# Mutating an antibody Fv against a bacterial LuxR-type HTH protein

The starting design was an antibody Fv that sat across the helices of a bacterial HTH luxR-type domain-containing protein, with its heavy chain (HC) making most of the contact and its light chain (LC) touching one edge. All structures and outcomes here are computed predictions, with no affinity measurements behind them.

Target sequence: MQRPKLADAYARLTRRERQVLAWVAEGKTNAEIGHILETSTRTIAKHLEHIFEKLGVESRTAAARVVFEMRPKRDGRSRNPRKGSTRKRRP

Starting Fv, numbered sequentially along each chain: VH: QVQLVQSGAEVKKPGSSVKVSCKSSGGGILMTVISWVRQAPGQGLDWMGGIIAVDGQTAYAQKFQGRVTISADIFSNTAYMELNSLTSEDTAVYFCARRPLGLDDYGMDVWGQGTTVTVSS VL: QSALTQPPAVSGTPGQRVTISCSGSDSIFGSNYINWYQQFPGTAPKLLIYSNNKRPSVVPDRFSGSKSGTSASLAISGLQSEDEAEYYCAATGRNSPYAVFGGGTQLTVL

Predicted structure:
């Protein structure tokens, strides 16, 4: 299953779909996005269905990852070799 | 901490064009409006236009309509302002500033350092 | 001629409270939020007040903003010599690319 090129898939999103996707990546709920964009929760859910189809993804988490992958790449020589973490207690 | 870094000063001849860049570091431009504001010597702030980076929606001040183009490249985290048909009256410092999107109206909380454009023969 | 009107100059003495006014049309004030900016010569503007009356955490609480009808005010209490600067009001809409600035007010600290 091949995913469309990220830039091409993003280009197929409408202006409203781009806004919805970006707020999903910010961790907003459909109700919160509806409030921000002054529309209903149901309308947001409909946009997300179209976004998932256009991006070739199956979940909100996968859709949010598309936004993360659009971020500018860090300097190519900069790979932080993460040493072992001293503590793993994460809520 | 977010910073906006603009391209360097330019000296231009009348009739030419200038394109100023505004690169964000420490944060993305995606969920922001990038605004362009100029200030001629001894004068106030003059809003030229802005772009909602996530969807490309623009607005321009009427006095610049037809001469200015504002764009954003979310992949390079950079916004651009191009001003055409320059005259000496376009000599100014050109600022970019970001304004976050969201549930509130957040002001322009980060400004670039300014780019001096001098238009002379 | 700015869509937002500010007095061109105001003055005060150290320790005083001064206000800077900003007025505009019903349409500007009915649809938009008022921000305030401080600018020192040769530098970029700095945000003081957003959303009519909210202050970024780095801005001292002696700066305050208000909006009523078609008028807005920036108040500076405990005036200090370092407050001598140009001050601008601006109107912006939530999630809109539009903005407009007032003509600016030079504050002189005597």
């Amino acid at each position: 299953m091949q995913r469309p090129k990220l830039a091409d898939a993003y280009a197929r999103l409408t202006r409203r779909e781009r806004q919805v996707l970006a707020w999903v990546a910010e961790g907003k709920t459909n109700a919160e996005i509806g409030h921000i964009l002054e529309t209903s929760t149901r309308t947001i859910a409909k946009h997300l269905e179209h976004i998932f189809e256009k991006l070739g993804v199956e979940s909100r988490t996968a859709a949010a990852r598309v936004v993360f992958e659009m971020r500018p790449k860090r300097d190519g020589r900069s790979r932080n070799p993460r040493k072992g973490s001293t503590r793993k207690r994460r809520p | 901490q977010v910073q906006l870094v603009q391209s360097g000063a330019e000296v231009k001849k009348p009739g030419s064009s200038v394109k100023v860049s505004c690169k964000s570091s420490g944060g993305g431009i995606l969920m922001t409006v990038i605004s362009w504001v100029r200030q001629a010597p001894g004068q106030g702030l003059d809003w030229m236009g802005g772009i909602i980076a996530v969807d490309g929606q623009t607005a321009y001040a009427q006095k610049f309509q037809g001469r200015v183009t504002i764009s954003a490249d979310i992949f390079s985290n950079t916004a651009y302002m191009e001003l055409n048909s320059l005259t000496s009256e376009d000599t100014a410092v050109y600022f970019c500033a970001r304004r976050p999107l969201g549930l509130d109206d957040y002001g322009m909380d980060v400004w670039g350092q300014g780019t001096t454009v001098t238009v002379s023969s | 001629q700015s869509a937002l009107t500010q007095p061109p100059a105001v003055s005060g003495t150290p320790g005083q409270r001064v206000t800077i006014s900003c007025s505009g049309s019903d349409s500007i004030f009915g649809s938009n939020y008022i921000n305030w900016y401080q600018q020192f010569p040769g530098t970029a503007p700095k945000l003081l007040i957003y959303s009519n009356n909210k202050r970024p955490s780095v801005v001292p609480d002696r700066f305050s903003g208000s909006k009523s009808g078609t008028s807005a005010s920036l108040a500076i209490s405990g005036l200090q010599s370092e407050d001598e600067a140009e001050y601008y009001c601006a109107a912006t809409g939530r999630n809109s690319p539009y903005a407009v600035f007032g003509g600016g007010t030079q504050l002189t600290v005597l």

HC M31 in CDR-H1 lay against target A22, W23 and E26, while HC V54 and D55 in CDR-H2 covered target Y10, R15, R18 and Q19. CDR-H3 placed HC L101 on target W23 and HC L103 on target H35 and I36, with LC R94 nearby at target I36 and E38. Framework residues HC I74, F75 and N77 met a patch formed by target A7, Y10, M70 and P72. Each round was compared with the incumbent, meaning the best design up to that point.

## The heavy-chain loops around target W23 and Q19

Round 1 changed G to E at HC position 102, in CDR-H3, and the predicted effect was negative. The glycine had only grazed target W23 and I36, and the glutamate variant could not be placed reliably. A charged side chain may fit poorly beside those hydrophobic residues, or the loop may need glycine's flexibility.

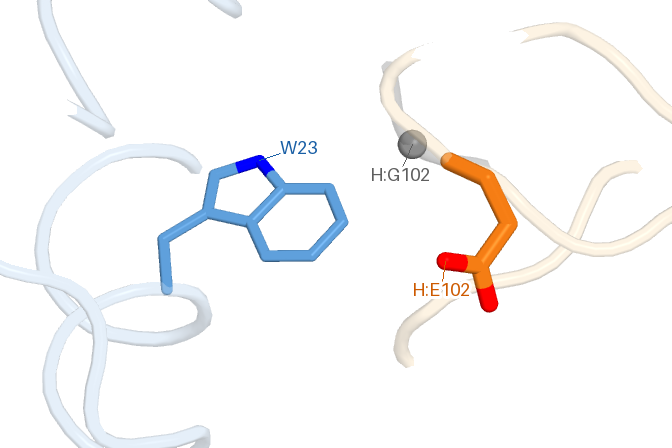
G (gray) to E (orange) at HC position 102, laid onto the earlier pose, with target W23 in blue. Here and below, any dashes link polar atoms that lie close in one sampled model; the text goes by what most predictions agree on, which may be fewer bonds.

In round 2, L to T at HC position 101 ranked lower. The leucine had rested against target W23, whereas the threonine variant gave no dependable binding geometry. Threonine is shorter and more polar, so it probably covers an indole ring less well.

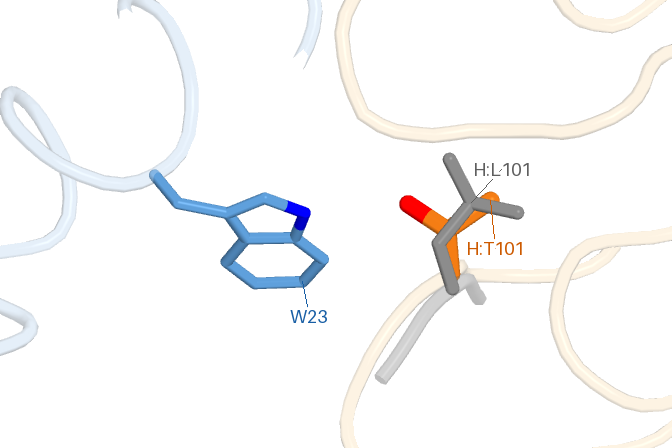
L to T at HC position 101, with target W23.

Round 3 combined D to Q at HC position 55 with G to I at HC position 102, and predicted binding was weaker. The aspartate had lain against target R15 and hydrogen-bonded to target Q19, while the glycine had skimmed target W23 and I36. The variant's placement was uncertain, and either the lost charge or the added bulk could have been responsible.

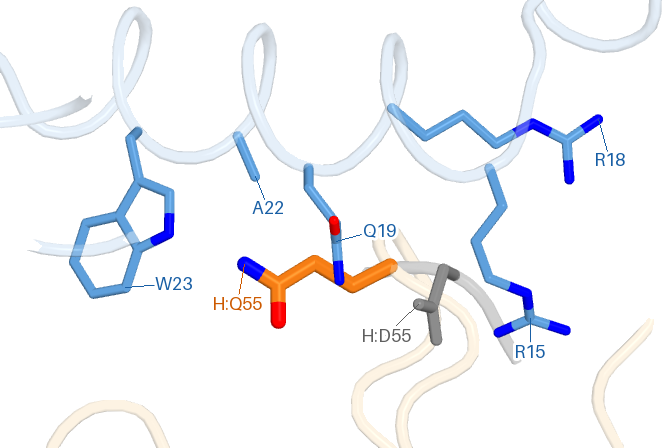
D to Q at HC position 55, with target R15, R18, Q19, A22 and W23.

L to V at HC position 103, in round 4, left the ranking about the same. Valine kept leucine's contacts with target H35 and I36, suggesting that this helical patch accepts a smaller hydrophobic group. The mutation was not carried forward.

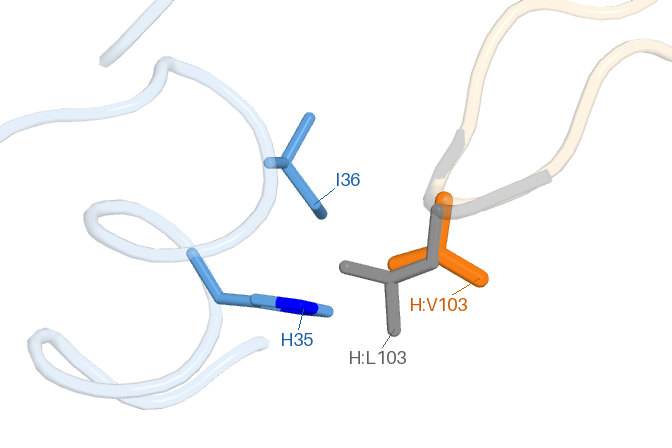
L to V at HC position 103, with target H35 and I36.

Round 5 tried L to H at HC position 101, and the variant was predicted to bind more weakly. No trustworthy arrangement replaced the leucine's contact with target W23. Taken with threonine, this suggests that the site prefers a nonpolar partner, even over a ring that could in principle stack.

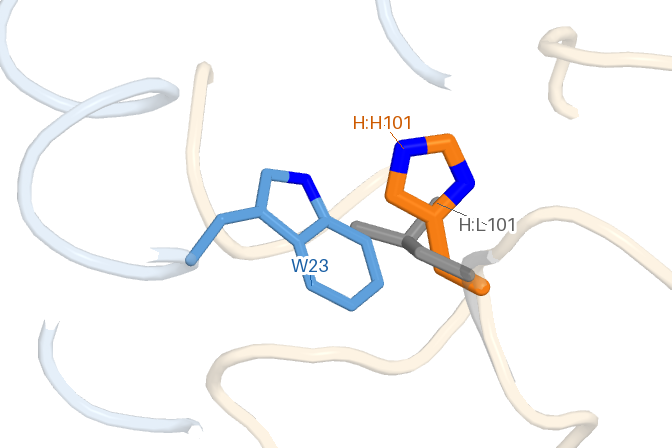
L to H at HC position 101, with target W23.

For round 6, D to L at HC position 55, the predicted effect was negative. Leucine is close to aspartate in shape, but its side chain can neither hydrogen-bond to target Q19 nor complement the charge of target R15. That is a plausible cause, although the new complex was too uncertain to confirm it.

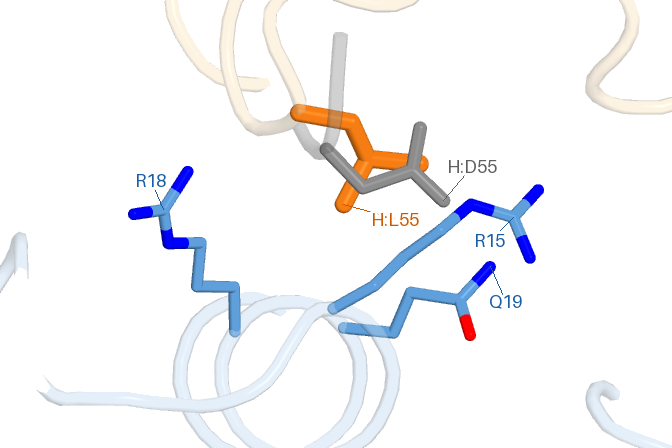
D to L at HC position 55, with target R15, R18 and Q19.

Round 7 paired G to D at HC position 28, in CDR-H1, with I to F at HC position 52, in CDR-H2, and ranked lower. Neither original residue had touched the target consistently, and the variant had no reliable placement. The contacts do not explain this result.

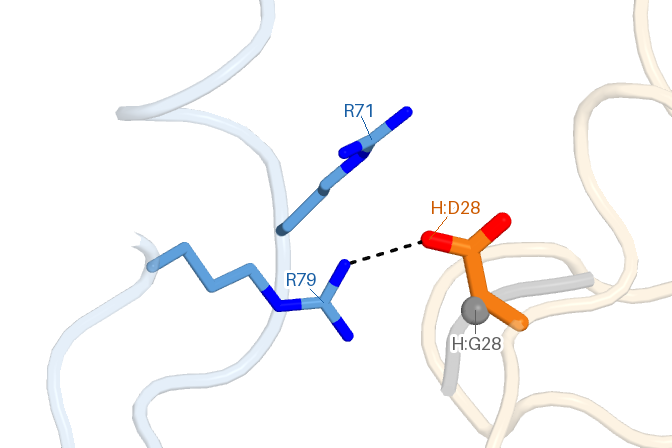
G to D at HC position 28, with target R71 and R79.

Round 8 made G to D at HC position 102 and L to E at HC position 103, and predicted binding was weaker. This stretch of CDR-H3 had faced target W23, H35 and I36, and its new contacts could not be established. Two adjacent carboxylates may be costly to bury on that largely nonpolar surface, though their effects were not separated.

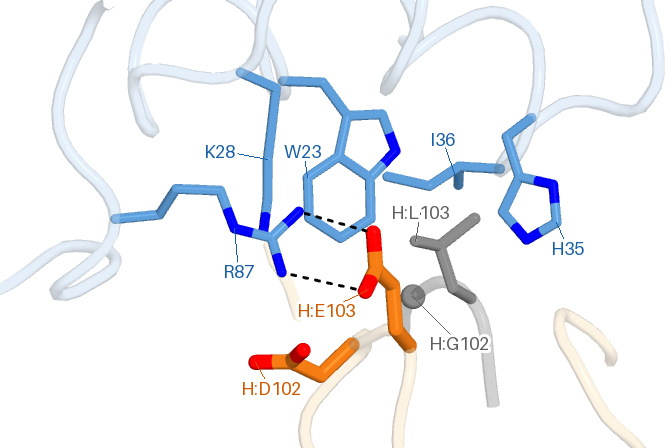
G to D at HC position 102 and L to E at HC position 103, with target W23, K28, H35, I36 and R87.

## The flanks near target I36 and R15

In round 9, R to K at LC position 94, in CDR-L3, was about neutral. Arginine had formed a salt bridge with target E38 and a hydrogen bond to the backbone of target I36, while lysine held no lasting contact. Those polar interactions apparently contributed little, perhaps because water competes for them. The incumbent kept its arginine.

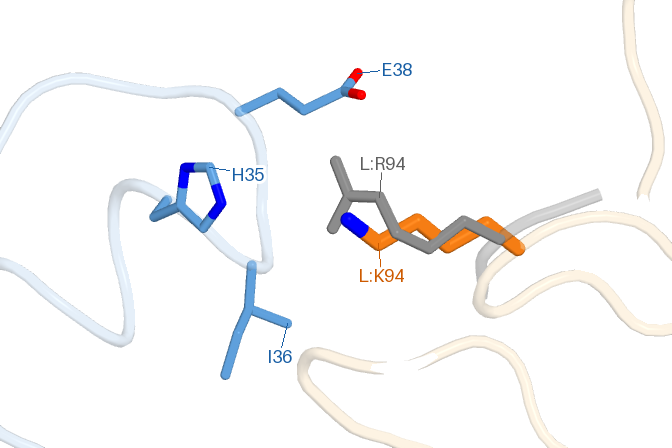
R to K at LC position 94, with target H35, I36 and E38.

Round 10 introduced D to Y at HC position 55, which ranked lower. Aspartate's contacts with target R15 and Q19 gave way to an ill-defined complex. Tyrosine, like glutamine, can form hydrogen bonds, so aspartate's short reach or negative charge may also matter here.

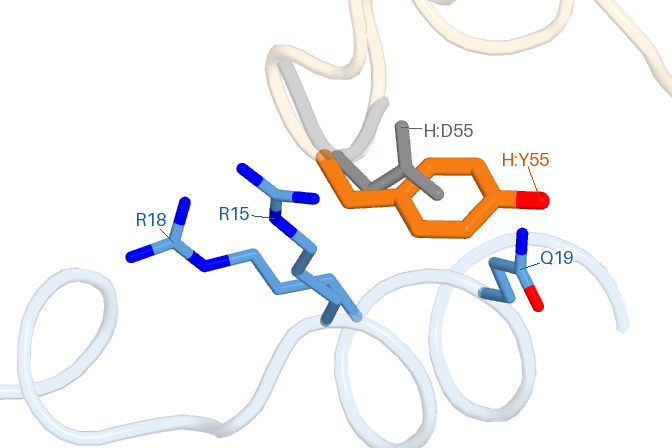
D to Y at HC position 55, laid onto the earlier pose, with target R15, R18 and Q19.

With Q to R at HC position 57, in CDR-H2, round 11 left predicted binding essentially unchanged. Glutamine had only brushed target R15, and arginine settled against it. The added contact brought no evident benefit, and the starting design remained the incumbent.

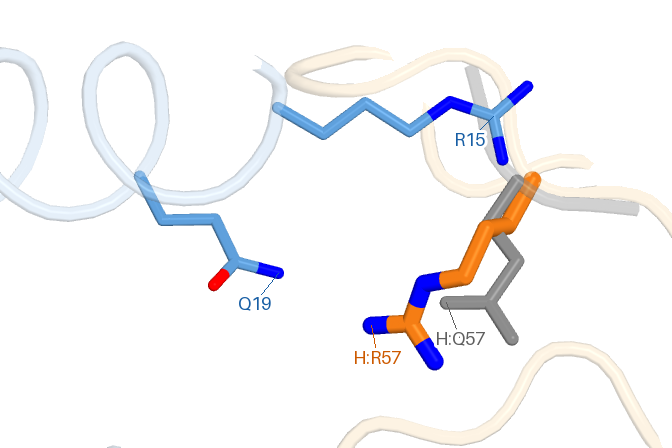
Q to R at HC position 57, with target R15 and Q19.

Round 12 tried L to Y at HC position 103, and the predicted effect was positive. Tyrosine lay against target H35 and I36, just as leucine and valine had, so the contact partners alone do not explain the gain. Its broad aromatic face may cover them more fully. This variant became the incumbent.

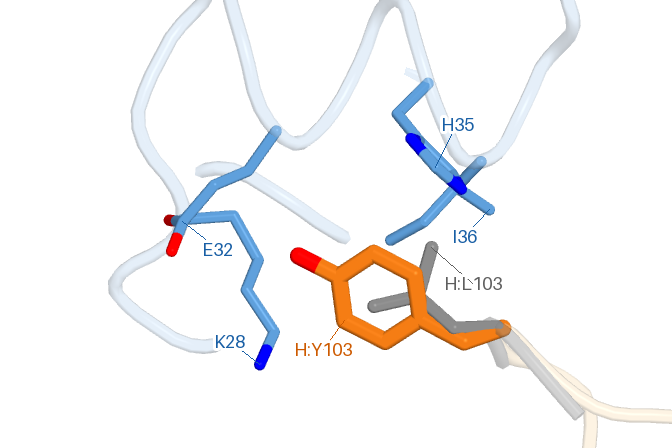
L to Y at HC position 103, with target K28, E32, H35 and I36.

In round 13, Q to Y at HC position 57 ranked about level with the new incumbent and was not kept. Tyrosine turned a glancing contact with target R15 into a closer one. Two quite different side chains had now done so without a gain, suggesting that this contact is worth little.

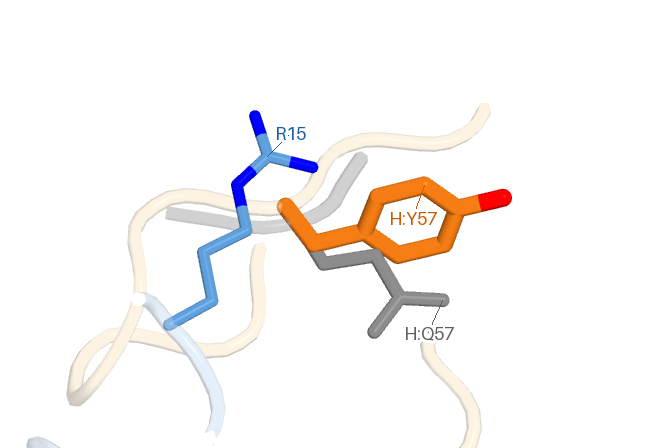
Q to Y at HC position 57, with target R15.

## CDR-H1, CDR-H2 and the helices they face

Round 14 combined M to L at HC position 31 with I to R at HC position 52, and predicted binding was stronger. Leucine retained methionine's contacts with target A22, W23 and E26. Arginine just reached target Q19, where isoleucine had made no consistent contact. A less flexible hydrophobic residue or a longer polar one could each have helped, but neither was tested alone. Both entered the incumbent.

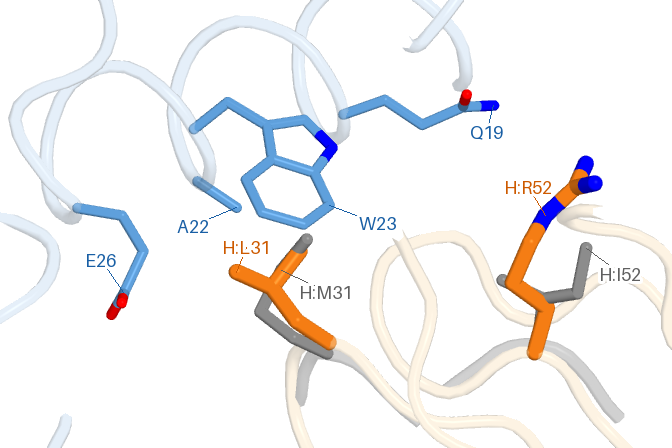
M to L at HC position 31 and I to R at HC position 52, with target Q19, A22, W23 and E26.

Round 15 changed D to R at HC position 55 and ranked far lower. Aspartate had been touching target R15 and hydrogen-bonding to target Q19, and the variant could not be positioned with any certainty. A long cation would probably be repelled by target R15 and R18, and perhaps by the newly added HC R52.

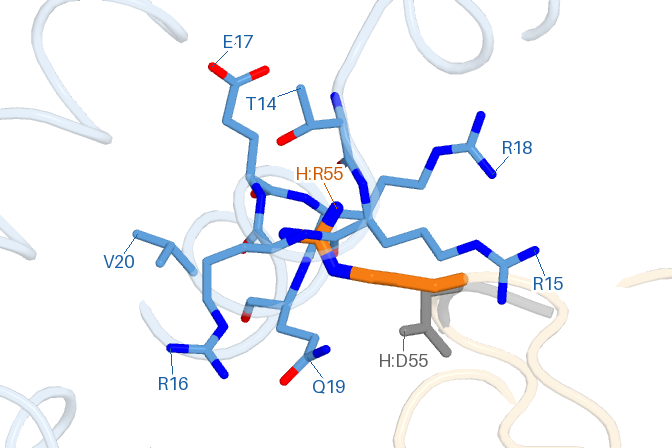
D to R at HC position 55, laid onto the earlier pose, with target T14 through V20.

Round 16 changed G to W at HC position 28, and the variant was predicted to bind far more tightly. Glycine had made no sustained contact, whereas tryptophan lay across target V67, M70, R71 and P72, where a helix runs into a loop. The indole probably buried nonpolar surface there, more than offsetting the contact that HC I74 lost with target M70. The mutation was carried forward.

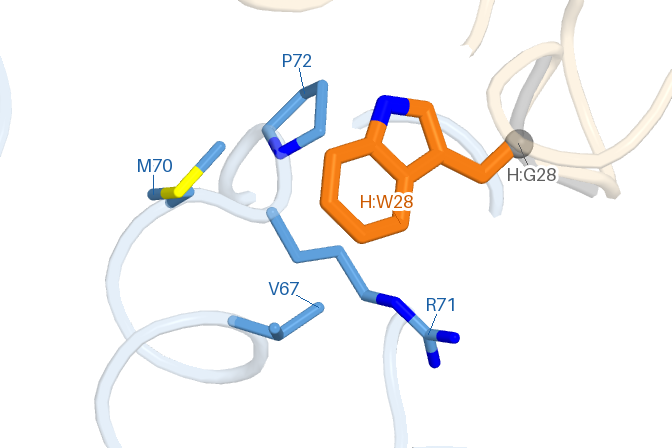
G to W at HC position 28, with target V67, M70, R71 and P72.

In round 17, L to K at HC position 31 had a negative predicted effect. Lysine kept the contacts with target A22, W23 and E26 and added a salt bridge to that glutamate. However, HC L101 lost its contact with target W23, and LC N95 traded a hydrogen bond to the backbone of target I36 for one to target Q19. The salt bridge apparently could not pay for this rearrangement or for partly burying a charge, and the leucine stayed.

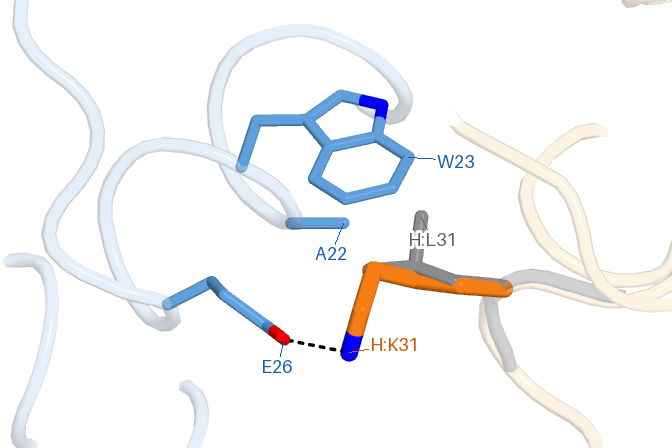
L to K at HC position 31, with target A22, W23 and E26.

Round 18 paired V to T at HC position 54 with Y to N at HC position 103, and the ranking hardly moved. Threonine preserved the backbone hydrogen bond to target Y10 and the contact with target Q19 but lost target R18. Tyrosine had by then covered target E32, H35 and I36, of which asparagine kept only the isoleucine. The contacts do not explain why these losses were tolerated, and one mutation may have offset the other. Neither was kept.

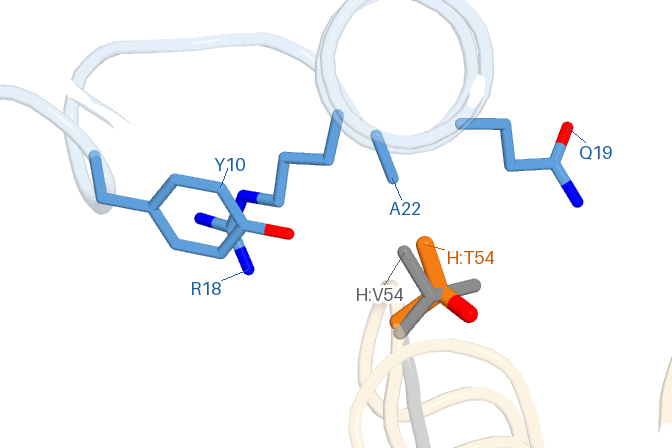
V to T at HC position 54, with target Y10, R18, Q19 and A22.

## The whole interface

The best design was the incumbent from round 16, which ranked far higher than the start and had a confidently predicted interface. Its mutations were all in the HC: G to W at position 28, M to L at position 31, I to R at position 52 and L to Y at position 103.

Final Fv: VH: QVQLVQSGAEVKKPGSSVKVSCKSSGGWILLTVISWVRQAPGQGLDWMGGIRAVDGQTAYAQKFQGRVTISADIFSNTAYMELNSLTSEDTAVYFCARRPLGYDDYGMDVWGQGTTVTVSS VL: QSALTQPPAVSGTPGQRVTISCSGSDSIFGSNYINWYQQFPGTAPKLLIYSNNKRPSVVPDRFSGSKSGTSASLAISGLQSEDEAEYYCAATGRNSPYAVFGGGTQLTVL

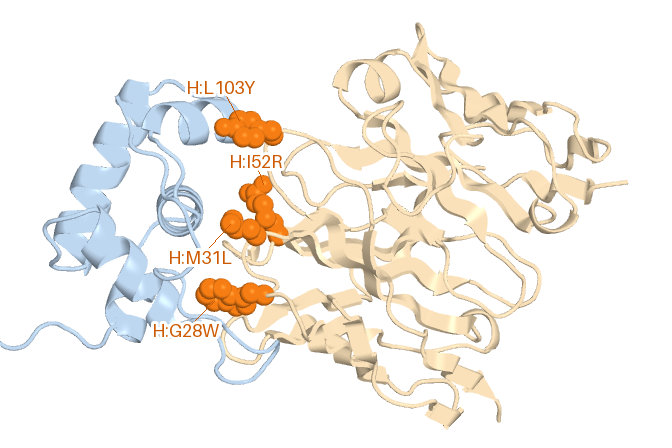
The final complex, with the target in pale blue, the binder in pale orange and the side chains that differ from the start as orange spheres.

The predictions favored a large aromatic residue at HC position 28, facing the target patch from V67 to P72. Around target W23 they favored nonpolar side chains, with leucines at HC positions 31 and 101, and glycine left at HC position 102. The support for HC L31 over methionine came only jointly with HC R52. Tyrosine did best over target H35 and I36, although HC position 103 tolerated some smaller neutral residues. Beside target R15 and Q19, aspartate at HC position 55 outranked every replacement tried.

The changes to avoid, on these predictions, were positive charge at HC positions 55 and 31, polar residues at HC position 101, and acidic residues at the tip of CDR-H3. Extra contact from HC position 57 and the salt bridge from LC position 94 appeared to matter little.